Q: The target is a bacterial AAA domain-containing protein: MVILIMGASHTGKTTLAQKLLEKYKYPYFSIDHLKMGLIRSGLAQLTPTDDEKLTEFLWPILREMIKTVIENDQNLIVEGCYIP

The starting nanobody is: QVQLQESGGGLVQAGGSLRLSCAASGNISDFLLLGWYRQAPGKEREFVASINNFGTIKYADSVKGRFTISRDNAKNTVYLQMNSLKPEDTAVYYCAVSGILILGDPEEYEYWGQGTQVTVSS

Folding the sequences together gives this model.
Amino acid sequence: MVILIMGASHTGKTTLAQKLLEKYKYPYFSIDHLKMGLIRSGLAQLTPTDDEKLTEFLWPILREMIKTVIENDQNLIVEGCYIP
Amino acid sequence: QVQLQESGGGLVQAGGSLRLSCAASGNISDFLLLGWYRQAPGKEREFVASINNFGTIKYADSVKGRFTISRDNAKNTVYLQMNSLKPEDTAVYYCAVSGILILGDPEEYEYWGQGTQVTVSS
């Protein structure tokens, strides 16, 4: 099962987000960690504030990661921005 | 906190049409799931329609073919177009949004509007 958490609450501050995180305790993936990894490694030639370009760059990667988790019948919580 | 305000409700004759609007205090592009629910007097709140950021749209069986959910990110608004209205559609209609999407059957919402009354006379 994949749970997507997007919006202003990157830390899961909403009551619903906190309830789901406490209930399921799935592996947690921060999109910000992926972003910074790609920028700092030099694989993404973008600044951390180029949100529209970052969305176009990151979403295909995220989409295929999520598909793989689902295909493998695995569980994941994905949190952050850049979901179109 | 996100605040939601519904509008477009009112009194309408059976067979008529109404368009409900839901304005959000934040950007609706920040939400993964948008929906409409309704509650008639003495009944529990029931699902009407939902749309998510992947383009999946769901309707309750009782409204399929008559109601259409849509979104307009430029206007920061969620719509419910209601056609061929029936007296049994009489209810308070609520919009709801969530920045959380569970890929599967359960849809859960973080924020709810205040509701708008729809009354369909025979």

All structures and binding effects here are computed estimates that experiments would have to confirm.

With valine in place of the binder's Phe31 (numbering sequentially along each chain), is binding tightened or loosened?

A: Loosened, the prediction suggests. In CDR1, Phe31 only grazes the target's Met6, and valine makes no lasting contact. So faint an interaction hardly explains the loss.

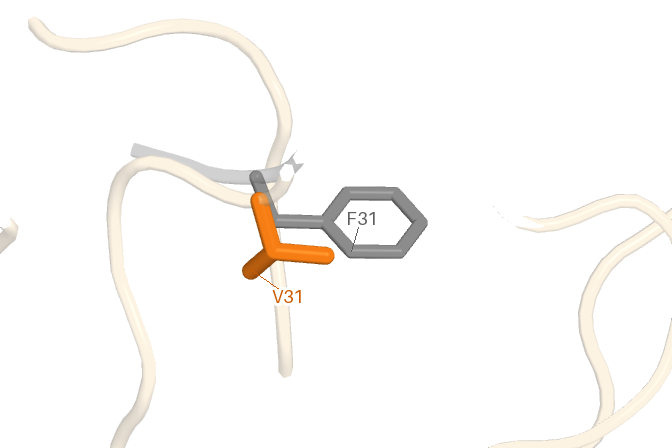
Valine (orange) in place of Phe31 (gray), with no target residue, otherwise blue, near enough to draw. Only one of the repeated predictions is pictured each time, with dashes for its possible hydrogen bonds; the discussion ignores those that don't recur across predictions.

Q: Does glutamine in place of Ile100 undermine what the current lead does well?

A: Yes, predicted binding suffers badly. In CDR3, Ile100 rests against the target's Ile5, Leu16, Ala17 and Leu20, whereas the variant cannot be placed reliably. A polar amide probably suits that hydrophobic patch poorly.

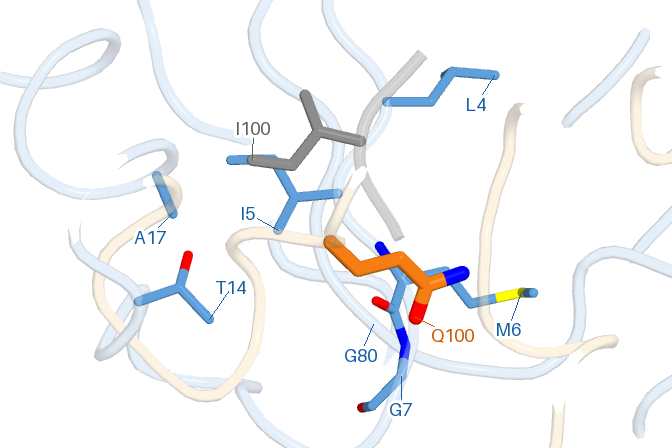
Glutamine in place of Ile100, overlaid on the earlier pose near target Ile5, Met6 and Ala17.

Q: What's the likely effect of arginine in place of Gly99?

A: Likely no real change in computed binding, so glycine stays. This CDR3 position keeps its backbone hydrogen bond to the target's Met6, and arginine adds packing there without evident benefit.

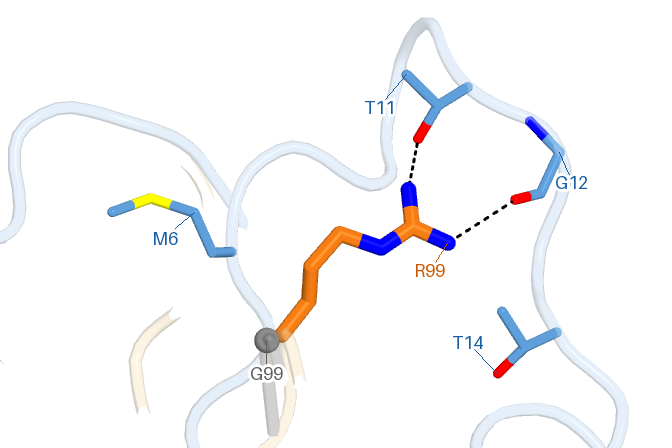
Arginine in place of Gly99, with target Met6, Thr11, Gly12 and Thr14.

Q: With methionine in place of Leu103 and phenylalanine in place of Tyr111, does binding tighten or loosen?

A: Seemingly neither, as modelled, and neither CDR3 edit is kept. Methionine preserves leucine's backbone hydrogen bond to the target's Val2 and its packing against Val2 and Leu4, while also reaching Ile66 and Ile70. Phenylalanine settles against the target's Thr14, which tyrosine only brushes. More contact need not mean a better design.

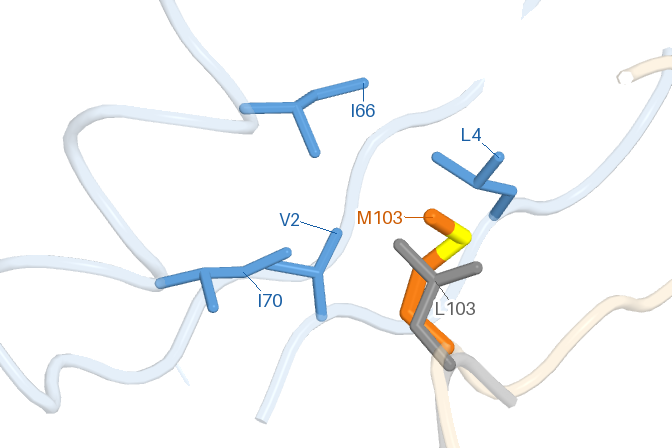
Methionine in place of Leu103, with target Val2, Leu4, Ile66 and Ile70.

Q: Do arginine in place of Ile100 and isoleucine in place of Leu103 undermine the current lead?

A: Yes, severely, by prediction. The original residues cover the target's hydrophobic surface around Ile5 and Val2, but the variant has no dependable binding arrangement. Burying a charge at position 100 is a plausible cause, though this step cannot separate the edits.

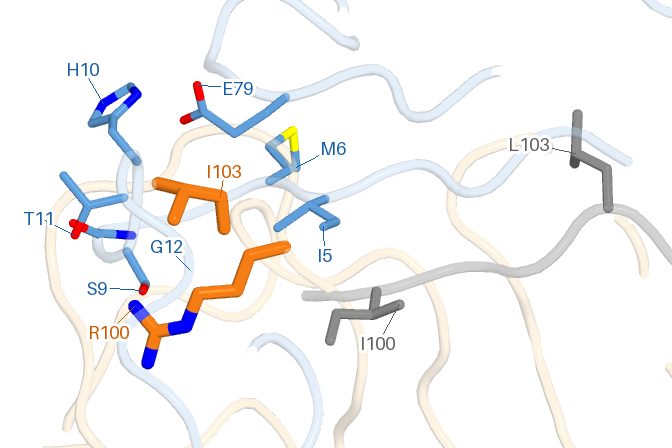
Arginine in place of Ile100 and isoleucine in place of Leu103, overlaid on the earlier pose near target Ile5, Met6 and His10.

Q: What's the likely effect of phenylalanine in place of Ile100 and valine in place of Glu108?

A: A large predicted loss in binding. Both original CDR3 residues lean on the target's Leu16, and the variant's placement is uncertain. The ring may be too bulky for this patch, or losing glutamate may matter.

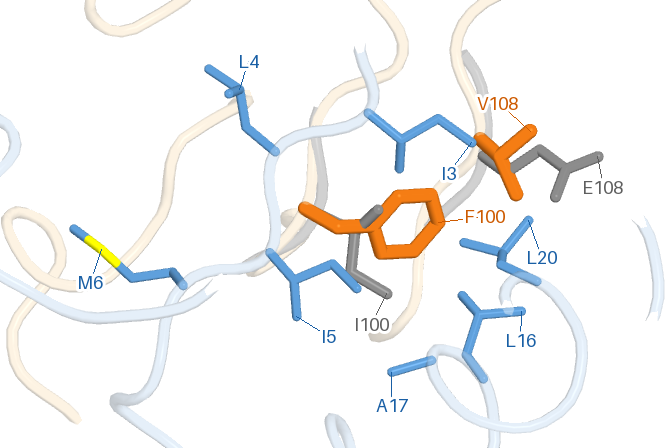
Phenylalanine in place of Ile100 and valine in place of Glu108, with target Ile5, Leu16, Ala17 and Leu20.

Q: With valine in place of Tyr109 and leucine in place of Glu110, is binding tightened or loosened?

A: Greatly loosened in the prediction, with no trustworthy bound structure. In the current lead's CDR3, Tyr109 merely skims the target's Leu16, while Glu110 hydrogen-bonds to the target's Thr14 and lies against Thr14 and Leu16. Leucine's side chain cannot make that bond, which may contribute.

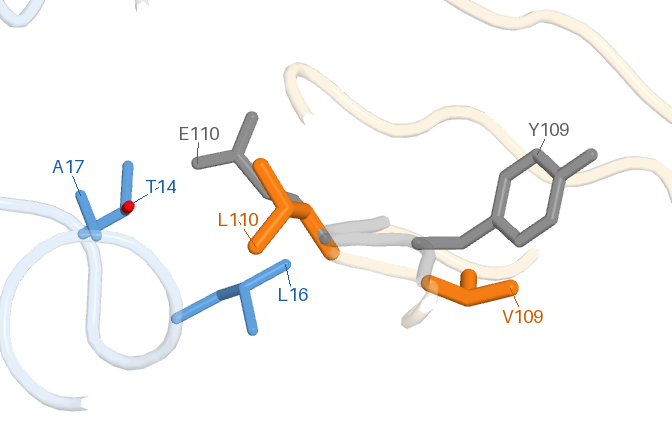
Valine in place of Tyr109 and leucine in place of Glu110, overlaid on the earlier pose near target Thr14, Leu16 and Ala17.

Q: Does serine in place of Leu103 undermine the current lead?

A: Yes, expected binding falls sharply, and no convincing complex emerges. Leucine covers the target's Val2 and Leu4, and serine is probably too small and polar to do that job.

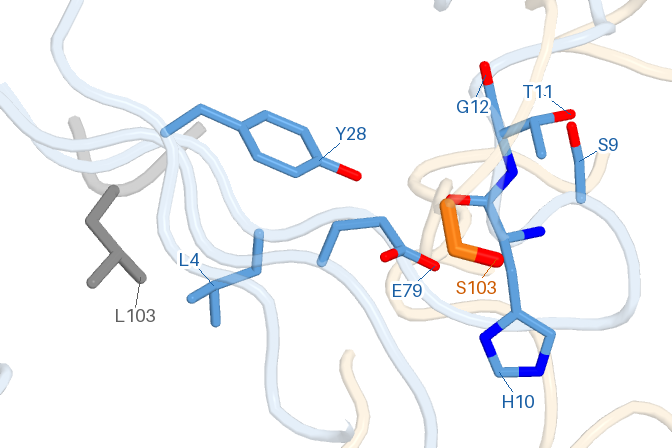
Serine in place of Leu103, overlaid on the earlier pose near target Leu4, His10 and Tyr28.

Q: What's the likely effect of phenylalanine in place of Gly99?

A: Likely a gain in computed binding, and this becomes the current lead. The backbone hydrogen bond to the target's Met6 remains, and phenylalanine adds packing against that residue. Arginine also reaches Met6 without helping, so an aromatic ring seems the better partner for methionine.

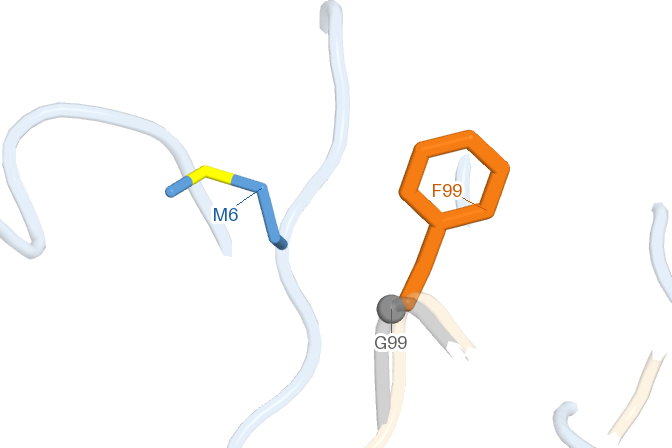
Phenylalanine in place of Gly99, with target Met6.

Q: With isoleucine in place of Ser98, is binding tightened or loosened?

A: Much loosened, as modelled. In CDR3, Ser98 scarcely meets the target's Leu16, and the variant's position is unresolved. The contacts leave this unexplained, though a larger, branched side chain might disturb the loop.

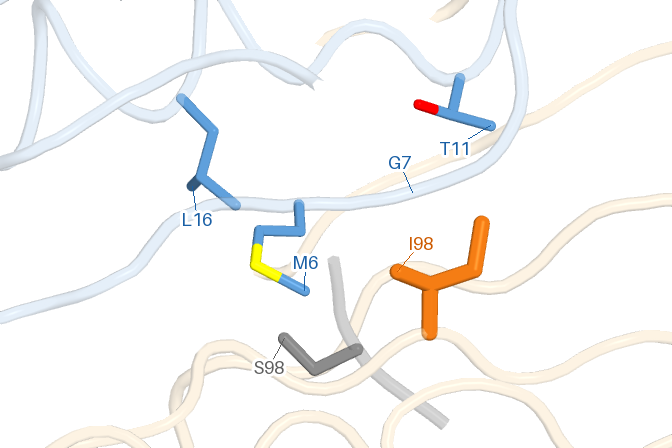
Isoleucine in place of Ser98, with target Met6, Gly7, Thr11 and Leu16.

Q: Does alanine in place of Leu103 undermine the current lead?

A: Yes, predicted binding drops steeply, leaving no reliable fit. Alanine is nonpolar yet fares like serine, suggesting that covering the target's Val2 and Leu4 takes hydrophobic bulk.

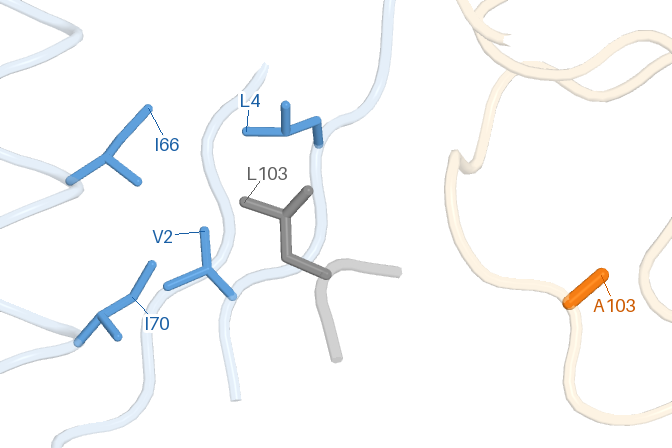
Alanine in place of Leu103, overlaid on the earlier pose near target Val2, Leu4, Ile66 and Ile70.

Q: What's the likely effect of tyrosine in place of Phe99 and glycine in place of Glu110?

A: A large loss in expected binding. Tyrosine keeps the backbone bond to the target's Met6, but its packing shifts from Met6 to Thr11. Glycine gives up glutamate's hydrogen bond to the target's Thr14 and its packing against Thr14 and Leu16. Either edit could contribute.

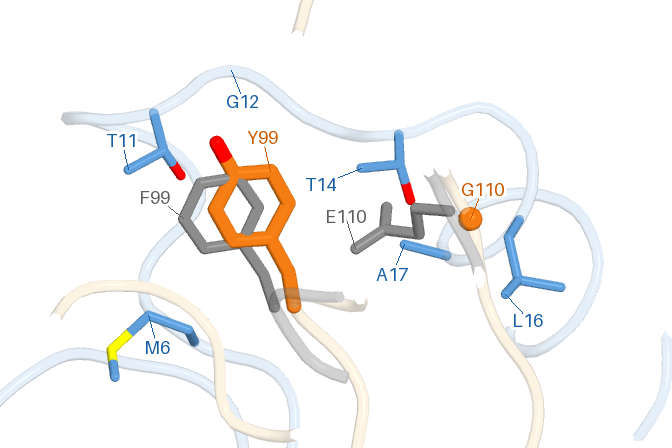
Tyrosine in place of Phe99 and glycine in place of Glu110, with target Met6, Thr11, Thr14 and Leu16.

Q: With valine in place of Ile102 and glutamine in place of Glu110, does binding tighten or loosen?

A: It is predicted to loosen greatly, and the variant cannot be positioned with confidence. In CDR3, Ile102 nestles against the target's Met1, Ile3 and Leu20. Shortening it may weaken that packing, while removing the charge at position 110 may alter the bond to the target's Thr14.

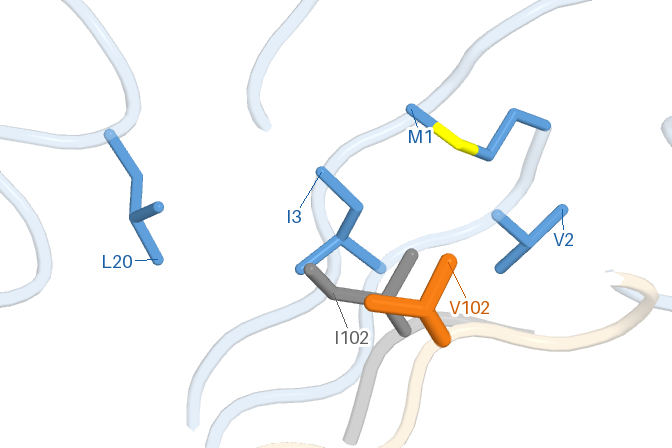
Valine in place of Ile102, with target Met1, Val2, Ile3 and Leu20.

Q: Does arginine in place of Pro106 undermine the current lead?

A: No, it builds on it, improving predicted binding, and is carried forward. Proline has no stable contact from this part of CDR3, whereas arginine hydrogen-bonds to the target's Tyr24. Its length probably lets it reach a polar partner at the edge of the hydrophobic patch.

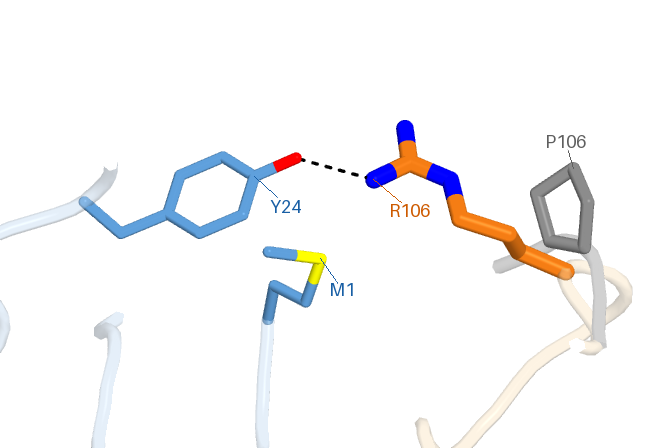
Arginine in place of Pro106, with target Met1 and Tyr24.

Q: What's the likely effect of tyrosine in place of Phe99 and valine in place of Ile100?

A: Likely a gain in modelled binding, and both edits join the current lead. Tyrosine retains the backbone bond and packing with the target's Met6 and adds contact with Thr14. Valine still meets the target's Ile5, Leu16 and Ala17 but no longer Leu20, and the binder's Ile102 loses touch with the target's Ile3. Neither edit can take sole credit, but tyrosine's presence here suggests that losing Glu110 is what harms its earlier pairing.

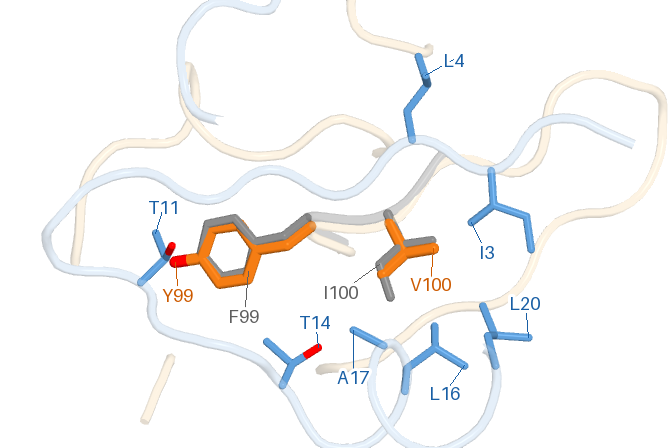
Tyrosine in place of Phe99 and valine in place of Ile100, with target Thr14, Leu16, Ala17 and Leu20.

Q: With asparagine in place of Leu32 and aspartate in place of Glu110, is binding tightened or loosened?

A: Greatly loosened, by prediction, so neither is kept. In CDR1, Leu32 touches the target's Leu4, Ile5, Met6 and Ile83; asparagine keeps only Met6, adding a hydrogen bond to its backbone. Aspartate still bonds to the target's Thr14 and touches Leu16, gaining a bond to the Leu16 backbone but losing the Thr14 packing. Elsewhere, the binder's Asn53 loses its bond to the target's Pro84, and the binder's Tyr99 its packing against Met6. The new polar bonds apparently cannot repay these losses.

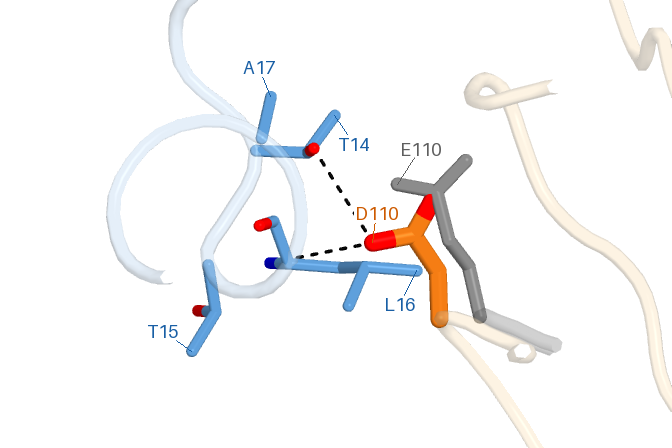
Aspartate in place of Glu110, with target Thr14, Thr15, Leu16 and Ala17.

Q: Which design comes out best?

A: The one with tyrosine in place of Gly99, valine in place of Ile100 and arginine in place of Pro106. It is predicted to bind far better than the start, with a confidently modelled interface.

Its sequence is: QVQLQESGGGLVQAGGSLRLSCAASGNISDFLLLGWYRQAPGKEREFVASINNFGTIKYADSVKGRFTISRDNAKNTVYLQMNSLKPEDTAVYYCAVSYVLILGDREEYEYWGQGTQVTVSS

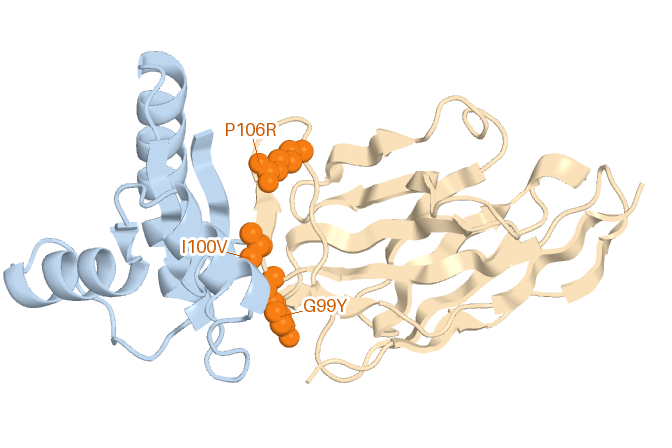
The whole final complex, with the target pale blue, the binder pale orange and side chains that differ from the start as orange spheres.

Q: What does this target want from a binder?

A: The predictions favor a CDR3 that pairs with the target's first strand, with binder positions 99, 101 and 103 making backbone hydrogen bonds to Met6, Leu4 and Val2 respectively. They favor an aromatic ring at 99, a compact branched hydrophobic residue at 100, and leucine or methionine at 103. The binder's Leu32, Phe54 and Ile102 extend the hydrophobic contact.

Around that core, they favor Glu110 bonding to the target's Thr14, although it is never edited alone, and Arg106 bonding to the target's Tyr24, despite the like charge of the target's nearby Lys23.

They disfavor glutamine at 100, small residues at 103, isoleucine at 98 and valine at 31. Paired edits also caution, less firmly, against charge or bulk at 100 and a polar residue at 32.